Client: Here is the target, a DUF3304 domain-containing protein from Pseudomonas aeruginosa: MSPFRYGRLPGRFLGAAVLSGLTACSSGLPKNIPTPIEGYNHTSAAINGFTVNGSGGSNFGPHLGGGSQTCCISLPEKWRPGLTVVVAWEKDPDPHAYGRWVEPMYSPAWNKRMEKHESYYTRHRAVVEVPPYDDIGAIDVHFLPCDQVKVVAALFGYGHPQYPFNEPLKMKEPKTCPAR

The starting design is a 94-residue minibinder: MSVREMLEQAKTPSEFLKMFLSDVLEKISNGEAKGATEEQKKHLRMIINPFLSSDPETDMEFNLNFIENIAKVIGDTKAKEEAKKLREEYKKSQ

Computed backbone of the complex, before any changes:
């Protein structure tokens, strides 16, 4: 019985590969912080969805925000000049319209109305400067009239006296927007 | 809570609609929206949220049409028939 036990030595090669490669990664590198995403909609349009650096935010209706965080983007622990994020979003400019349609929802006739309604959706992308921060709580995306967007990376939430943005959720919207 | 009970409890047409739509979101979340596909459930959240997050001026005809349509999609036969009945009652009271 003892000579046949030595024929199983190939299974011992698996033990040598376990202990490589975790010691060099953190020394001298800038630290990034996983940062939750939160949205605030200051407009009368709905936000069908948005992303920050490709990470998904929530959808929400007009004049709403601060109810839901999604995870996450990576921000440097220390702010630096020129720090930006890419915000992409889709708007519904008339988010109450489909409640007035008399056709059964998802019927062929209703779907035709929805297709036309979706043709009025607008899609937007902006490279947005991140203002200086000391501590990070979340990155707040503020959707503003005329397809403007600002971000705040702050410890304190919207509405706090130290929060560096104080525009109300129900902002006045111009009848016509300036050309970009 | 039934559609009629929501109507009796609500103080405004907007409040009545919001009570129903909040109930729909709860049913979607707890698996009670059996008539709707998963794609339809996702789309319904996008449709409903703007009415919950704002205060649109609505009237009884708007509300009961919207309620009947959503109730049909989620397979809530009781709410659908109540909304249809309430619409008929409302027209007679005009």
């Amino acid at each position: 019985m003892s000579p046949f036990r030595y024929g199983r030595l190939p299974g011992r090669f698996l033990g040598a590969a376990v202990l490589s490669g975790l010691t060099a990664c953190s020394s001298g590198l800038p630290k990034n912080i996983p940062t939750p995403i939160e949205g605030y909609n200051h407009t009368s349009a709905a936000i069908n969805g948005f992303t920050v650096n490709g990470s998904g935010g929530s959808n929400f209706g007009p004049h709403l925000g601060g109810g839901s965080q999604t995870c996450c983007i990576s921000l440097p622990e220390k702010w630096r000049p020129g720090l930006t994020v890419v915000v992409a979003w889709e708007k519904d400019p008339d988010p109450h319209a489909y409640g007035r349609w008399v056709e059964p929802m998802y019927s062929p006739a209703w779907n035709k109305r929805m297709e036309k309604h979706e043709s009025y959706y607008t899609r937007h992308r902006a490279v947005v400067e991140v203002p200086p921060y000391d501590d990070i709580g979340a990155i707040d995306v503020h959707f503003l009239p005329c397809d403007q967007v600002k971000v705040v990376a702050a410890l304190f939430g919207y509405g706090h006296p130290q929060y560096p943005f104080n525009e109300p959720l129900k902002m006045k919207e111009p009848k016509t927007c300036p050309a970009r | 809570m039934s559609v009629r009970e929501m109507l009796e409890q609500a103080k405004t047409p907007s409040e009545f609609l919001k009570m129903f739509l909040s109930d729909v979101l709860e049913k979607i979340s707890n698996g009670e929206a059996k008539g709707a596909t998963e794609e339809q459930k996702k789309h319904l959240r996008m449709i409903i949220n703007p009415f919950l997050s704002s205060d649109p001026e609505t009237d009884m005809e708007f509300n009961l049409n919207f309620i009947e349509n959503i109730a049909k999609v989620i397979g809530d036969t009781k709410a659908k028939e109540e909304a249809k009945k309430l619409r008929e009652e409302y027209k007679k009271s005009q």

Where do they meet?

Consultant: The binder uses helices 3 and 4 and the loop between them. Helix 3 reaches from the target's Y106 and W110, past Y98 and H96, to G61, P62 and L64. Helix 4 follows the target from G99 to Y106, a stretch that is mostly loop. All structures and binding outcomes here are computer predictions, not measurements. Each step is compared with the parent sequence, meaning the best design so far.

Client: The first step is I70→L, in helix 4, where the isoleucine only grazes the target's M105. What happens?

Consultant: It ranks better and becomes the parent sequence. L70 rests against the target's M105, and the binder's F66 now reaches that methionine too. Leucine branches farther from the backbone than isoleucine, which probably fits this nonpolar patch more snugly.

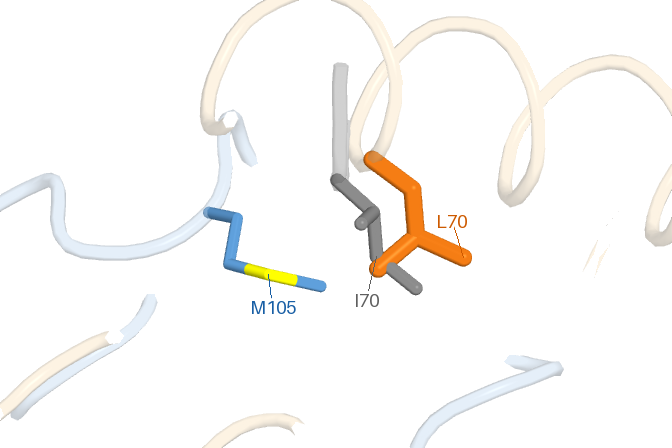
I70→L beside the target's M105, with the old side chain gray, the new one orange and target residues blue. Each close-up shows one of several predicted models, with close polar atoms joined by dashes; a bond that most other predictions lack is treated as absent in the text.

Client: What about Q40→R with I47→D, in helix 3? Q40 lies against the target's Y106, and I47 against its Y98 and W110.

Consultant: The pair comes out far behind in the prediction, and the binder cannot be placed reliably. Burying a charged aspartate among aromatic rings is a plausible cause, though the arginine may contribute.

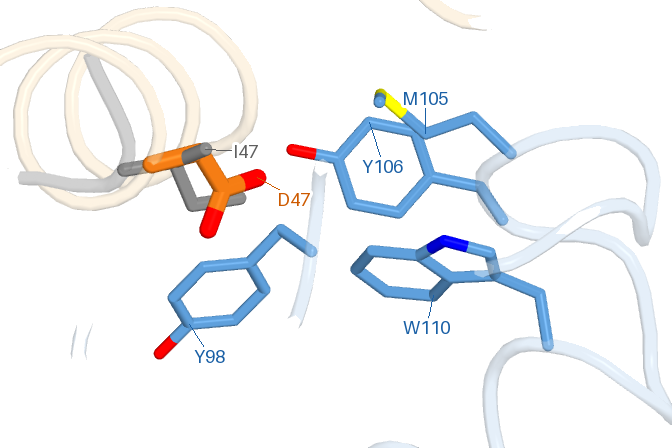
I47→D, overlaid on the earlier design's pose, with the target's Y98, M105, Y106 and W110.

Client: In helix 4, N69 hydrogen-bonds to the target's backbone at E103 and M105, and touches P104 and M105. How does N69→Y fare?

Consultant: It is a far poorer predicted binder, with no trustworthy binding position. Asparagine's small amide can both donate and accept backbone hydrogen bonds, and a bulky tyrosine probably cannot reproduce that close fit.

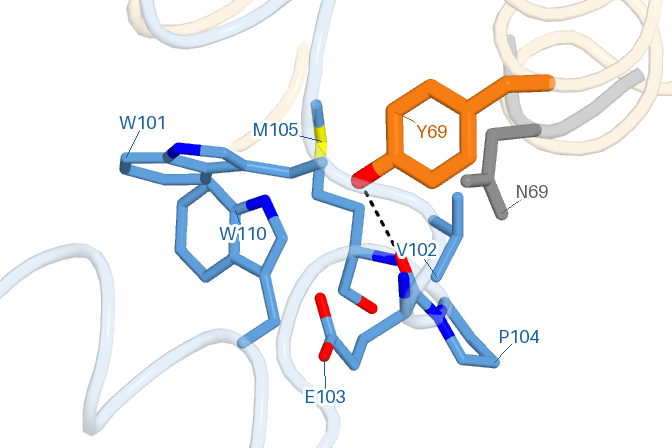
N69→Y with the target's W101 through M105 and W110.

Client: Suppose N49→Q in helix 3 comes with F62→D in helix 4. N49 has no lasting target contact, while F62 leans on the target's R100.

Consultant: That scores far above the parent sequence, and both substitutions are carried forward. Q49 hydrogen-bonds to the target's G61 backbone and lies against G61 and L64, while D62 keeps the contact with its R100. Glutamine's extra reach may be what helps, and aspartate may suit the positive arginine, but this step cannot divide the credit.

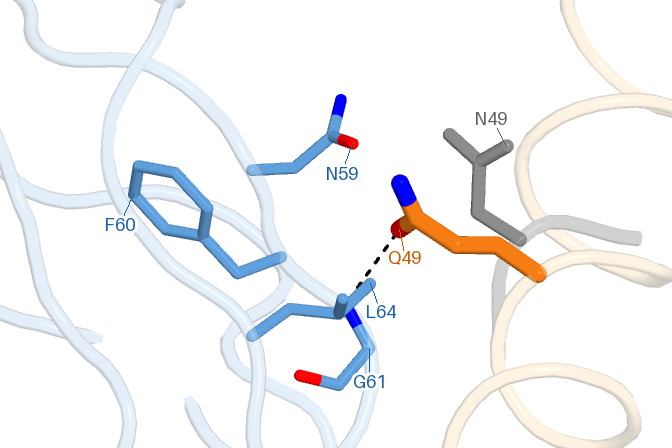
N49→Q with the target's N59, F60, G61 and L64.

Client: V73, in helix 4, sits against the target's M105 and Y106. What does V73→N do?

Consultant: It ranks far worse. N73 still touches the target's M105 and adds a hydrogen bond to its backbone, but loses Y106, and contacts shift elsewhere. The new bond apparently cannot repay the loss of nonpolar packing.

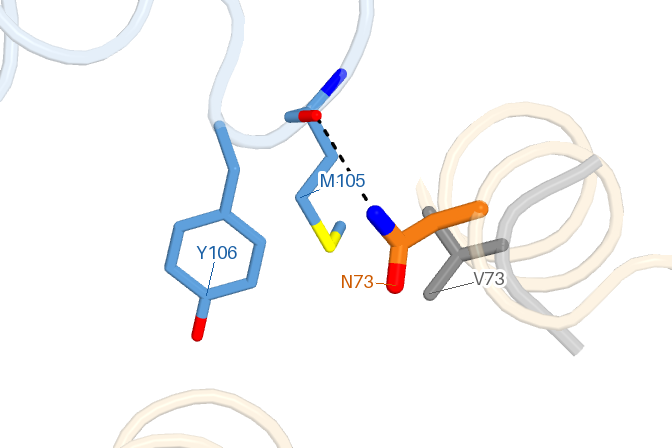
V73→N beside the target's M105 and Y106.

Client: And D23→I with D62→K? D23, in helix 2, has no regular partner on the target, and D62 touches the target's R100.

Consultant: The ranking is about the same, so the parent sequence stays. I23 finds no partner either, and K62 only brushes the target's G99. Unless the substitutions offset each other, a negative charge at binder position 62 matters little, which hints that Q49 drove the earlier gain.

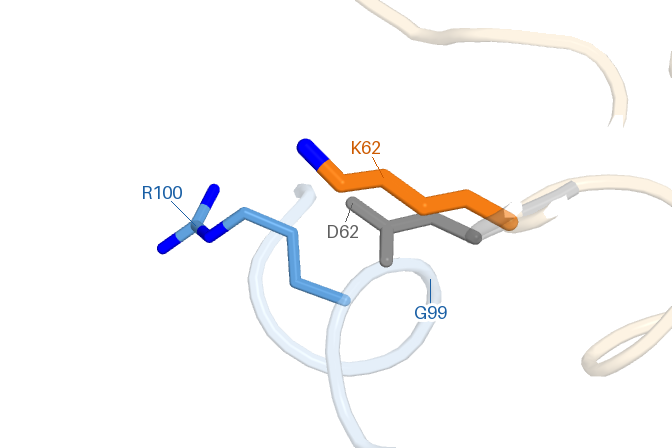
D62→K near the target's G99 and R100.

Client: In the parent sequence, N65 of helix 4 just skims the target's V102. What comes of N65→L?

Consultant: It comes out about level and is not kept. L65 settles against the target's V102, but the binder's N69 loses its P104 contact and its bond to the M105 backbone, and D62 leaves the target's R100. Gain and losses may cancel.

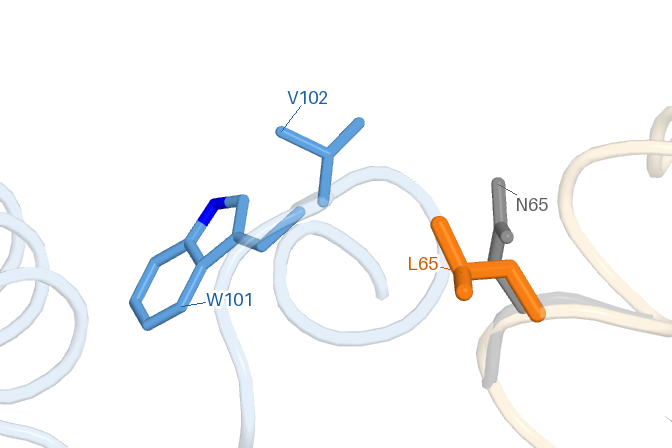
N65→L with the target's W101 and V102.

Client: Take Q49→G with F51→L, in helix 3. Q49 engages the target's G61 and L64, and F51 its H96 and G99.

Consultant: By the model, that design is far less likely to bind. G49 holds no stable contact, L51 keeps only the target's H96, and the binder's P50 slips off the target's P62 and P95. Glycine removes the bonding side chain and may loosen the helix, while leucine covers less surface than phenylalanine. Either could be responsible.

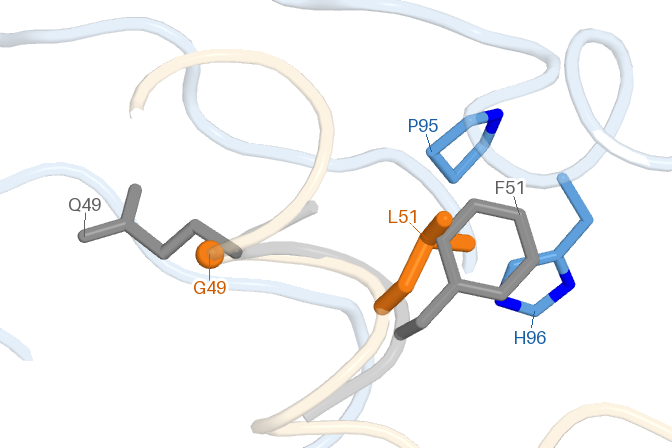
F51→L and Q49→G, with the old binder overlaid on the new pose, near the target's P95 and H96.

Client: F66, in helix 4, touches the target's Y98, G99 and M105. How does F66→Q compare?

Consultant: It scores far below the parent sequence. Q66 keeps the target's G99 and hydrogen-bonds to its W101 backbone, but gives up Y98 and M105. As at binder position 73, a hydrogen bond seems a poor trade for hydrophobic contact.

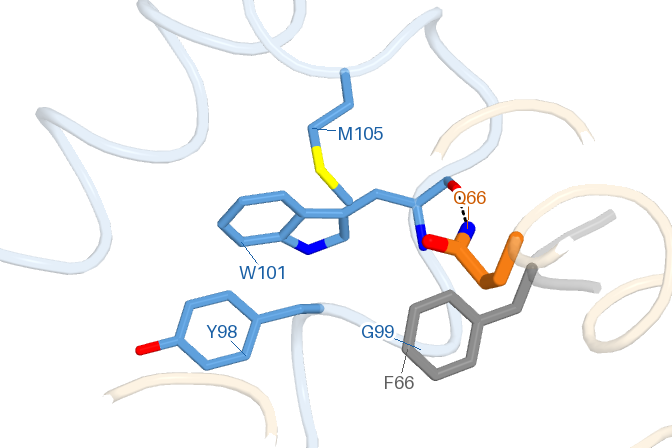
F66→Q among the target's Y98, G99, W101 and M105.

Client: What if F51→D is paired with D62→M? F51 rests on the target's H96 and G99, and D62 on its R100.

Consultant: The combination ranks worse. M62 still meets the target's R100, but D51 touches L64 in place of the old partners, and neighbouring contacts rearrange. Since binder position 62 has seemed tolerant, I suspect the lost ring, though it is not tested alone here.

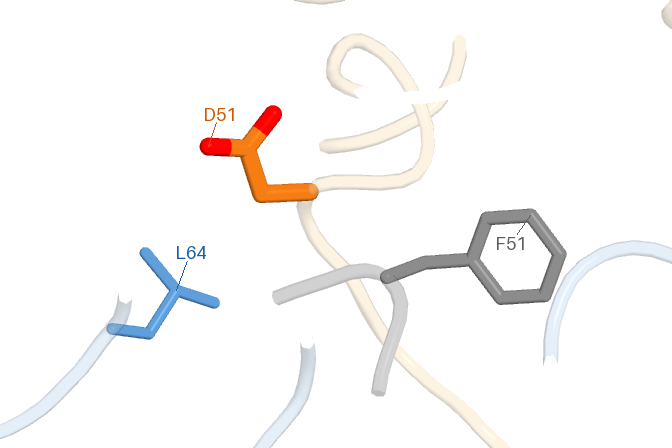
F51→D, with the old binder overlaid on the new pose, beside the target's L64.

Client: Back at F66, with its contacts to the target's Y98, G99 and M105, what about F66→N?

Consultant: The prediction puts it far behind. N66 makes only glancing contact with the target's G99 and W101. Amides of two lengths now fare badly here, suggesting that the site needs a large nonpolar group.

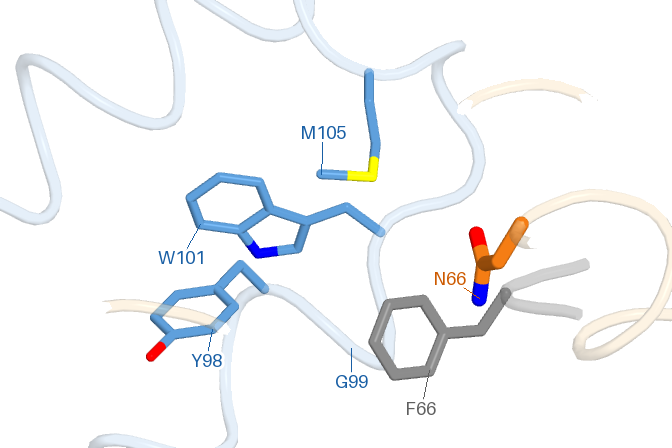
F66→N with the target's Y98, G99, W101 and M105.

Client: P56, in the binder's loop, lies against the target's H96. What follows from P56→Q?

Consultant: That gives a poorer predicted binder. Q56 hardly reaches the target's H96, and the binder's D62 loses R100, although helix 3 picks up contacts. Proline's rigid ring probably both shapes the loop and offers the histidine a surface.

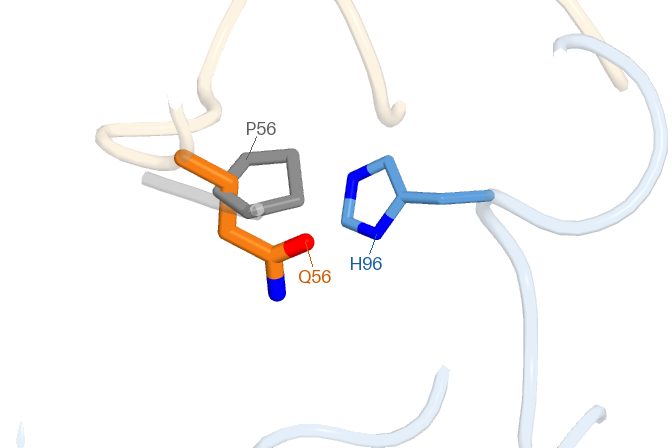
P56→Q beside the target's H96.

Client: How about I47→V, where the helix 3 isoleucine meets the target's Y98 and W110?

Consultant: The ranking is essentially unchanged, and the parent sequence keeps isoleucine. V47 holds the target's Y98 but not W110, while the binder's L44 gains contact with the target's M105. A slightly smaller hydrophobic side chain appears to be enough.

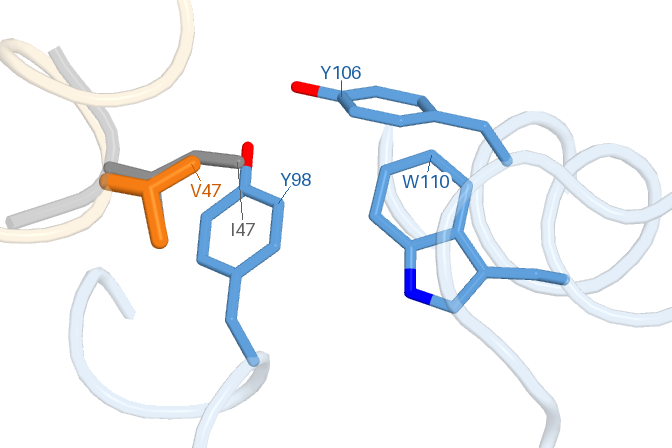
I47→V with the target's Y98, Y106 and W110.

Client: And F51→W, replacing the ring that sits on the target's H96 and G99?

Consultant: It scores below the parent sequence. W51 keeps both partners, so the local contacts don't explain the drop. Elsewhere the binder's I47 and D62 lose the target's W110 and R100, respectively, so the larger ring may nudge the binder out of position.

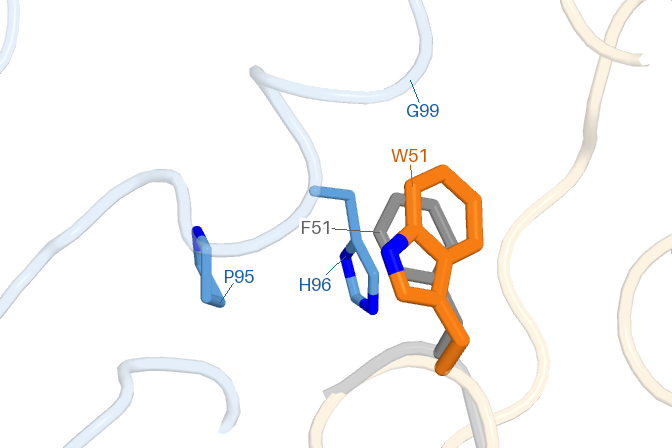
F51→W with the target's P95, H96 and G99.

Client: Consider F66→L with N69→L in helix 4. F66 contacts the target's Y98, G99 and M105, and N69 bonds to its backbone at E103 and M105.

Consultant: This ranks far worse, and the model finds no dependable arrangement for the complex. Leucine is close to asparagine in shape, but its side chain cannot hydrogen-bond, which may be the trouble at position 69. Losing the ring at 66 could also matter.

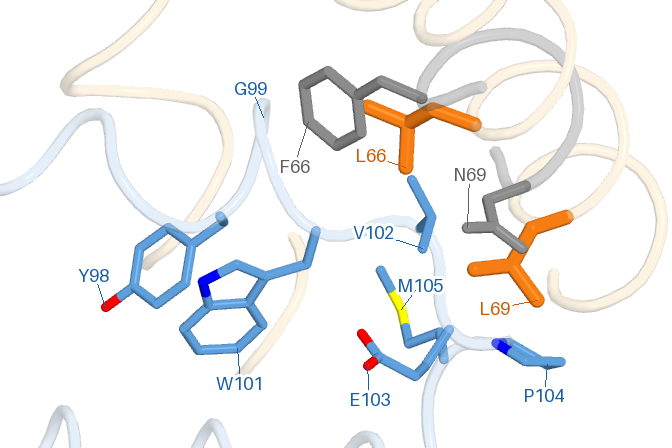
N69→L and F66→L with the target's Y98, G99 and W101 through M105.

Client: Q49 bonds to the target's G61 backbone and touches G61 and L64. Where does Q49→R land?

Consultant: Behind the parent sequence in the prediction. R49 turns to the target's N59, hydrogen-bonding to both its side chain and its backbone, while contacts with the target's W110 and R100 disappear. Where this residue bonds seems to matter more than simply forming bonds.

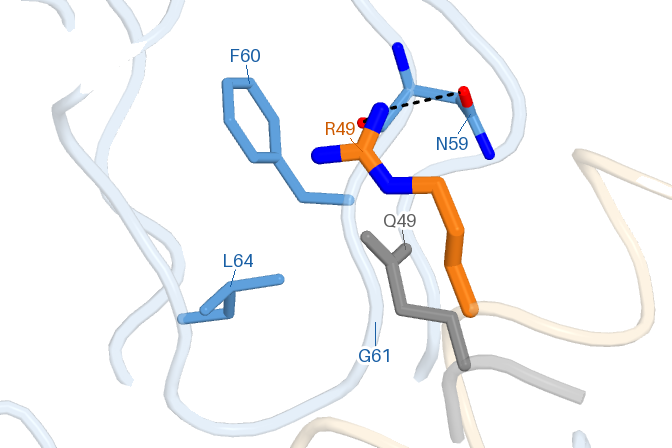
Q49→R with the target's N59, F60, G61 and L64.

Client: What of P56→I with N69→P? The loop proline touches the target's H96, and N69 holds its backbone at E103 and M105.

Consultant: The model makes this design far less likely to bind and gives it no reliable placement. Proline at 69 removes the amide and probably distorts helix 4. The loop substitution may add to the damage, but every variant lacking N69 has lost a clear pose.

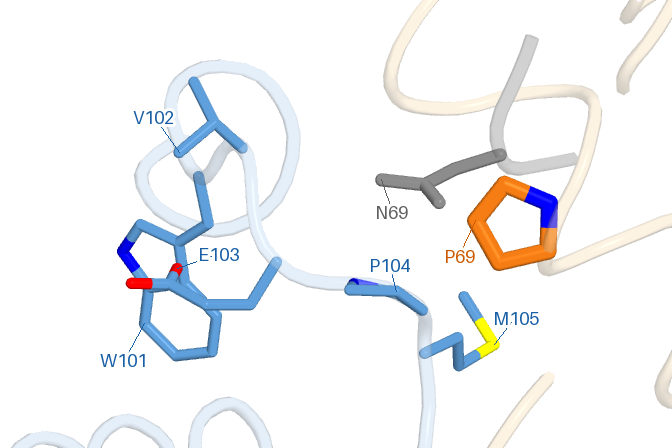
N69→P alongside the target's W101 through M105.

Client: S54, in the binder's loop, hydrogen-bonds to the target's H96. How does S54→W do?

Consultant: It ranks worse. W54 still hydrogen-bonds to the target's H96 and also presses against it, so the contacts offer no clear explanation. A bulky ring may be awkward in this loop.

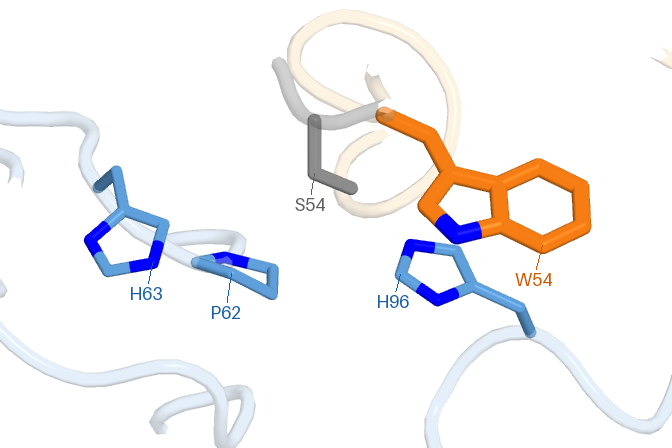
S54→W with the target's P62, H63 and H96.

Client: Which design is best overall?

Consultant: The one carrying I70→L, N49→Q and F62→D. It ranks far better than the start, and its interface is predicted with confidence: MSVREMLEQAKTPSEFLKMFLSDVLEKISNGEAKGATEEQKKHLRMIIQPFLSSDPETDMEDNLNFIENLAKVIGDTKAKEEAKKLREEYKKSQ

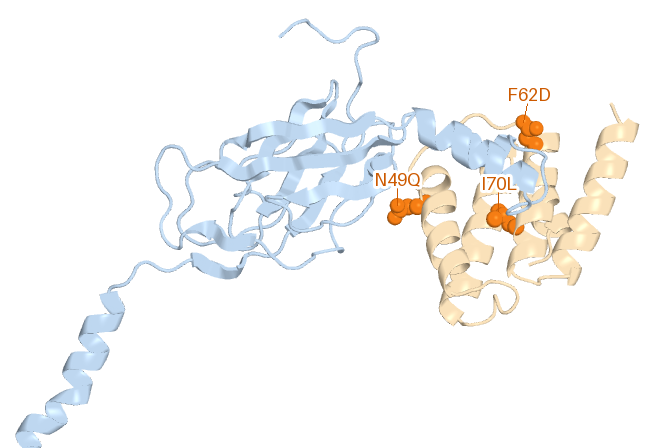
The final complex, with the target pale blue, the binder pale orange and the side chains that differ from the start as orange spheres.

Client: So what does this target want from a binder?

Consultant: The predictions favor a hydrophobic face on helix 4 around the target's M105, made of the aromatic F66, leucine at 70 and the small nonpolar V73. Beside them, they favor keeping N69, whose compact amide bonds to the target's loop backbone.

On helix 3, they favor glutamine at 49 to reach the target's G61, isoleucine or valine at 47 against its Y98, and phenylalanine at 51 against its H96. The binder's small S54 and rigid P56 also suit that histidine. Binder residues Q40, H43, P50 and S53 make contacts too, but none is tested alone, while positions 62 and 65 appear more forgiving.

The predictions argue against replacing N69, putting polar amides at 66 or 73, using tryptophan at 51 or 54, or placing arginine at 49. Aspartate at 47 or 51 and glycine at 49 are also suspect, though seen only in paired substitutions. On this surface, a new hydrogen bond looks most useful when it leaves the hydrophobic packing intact.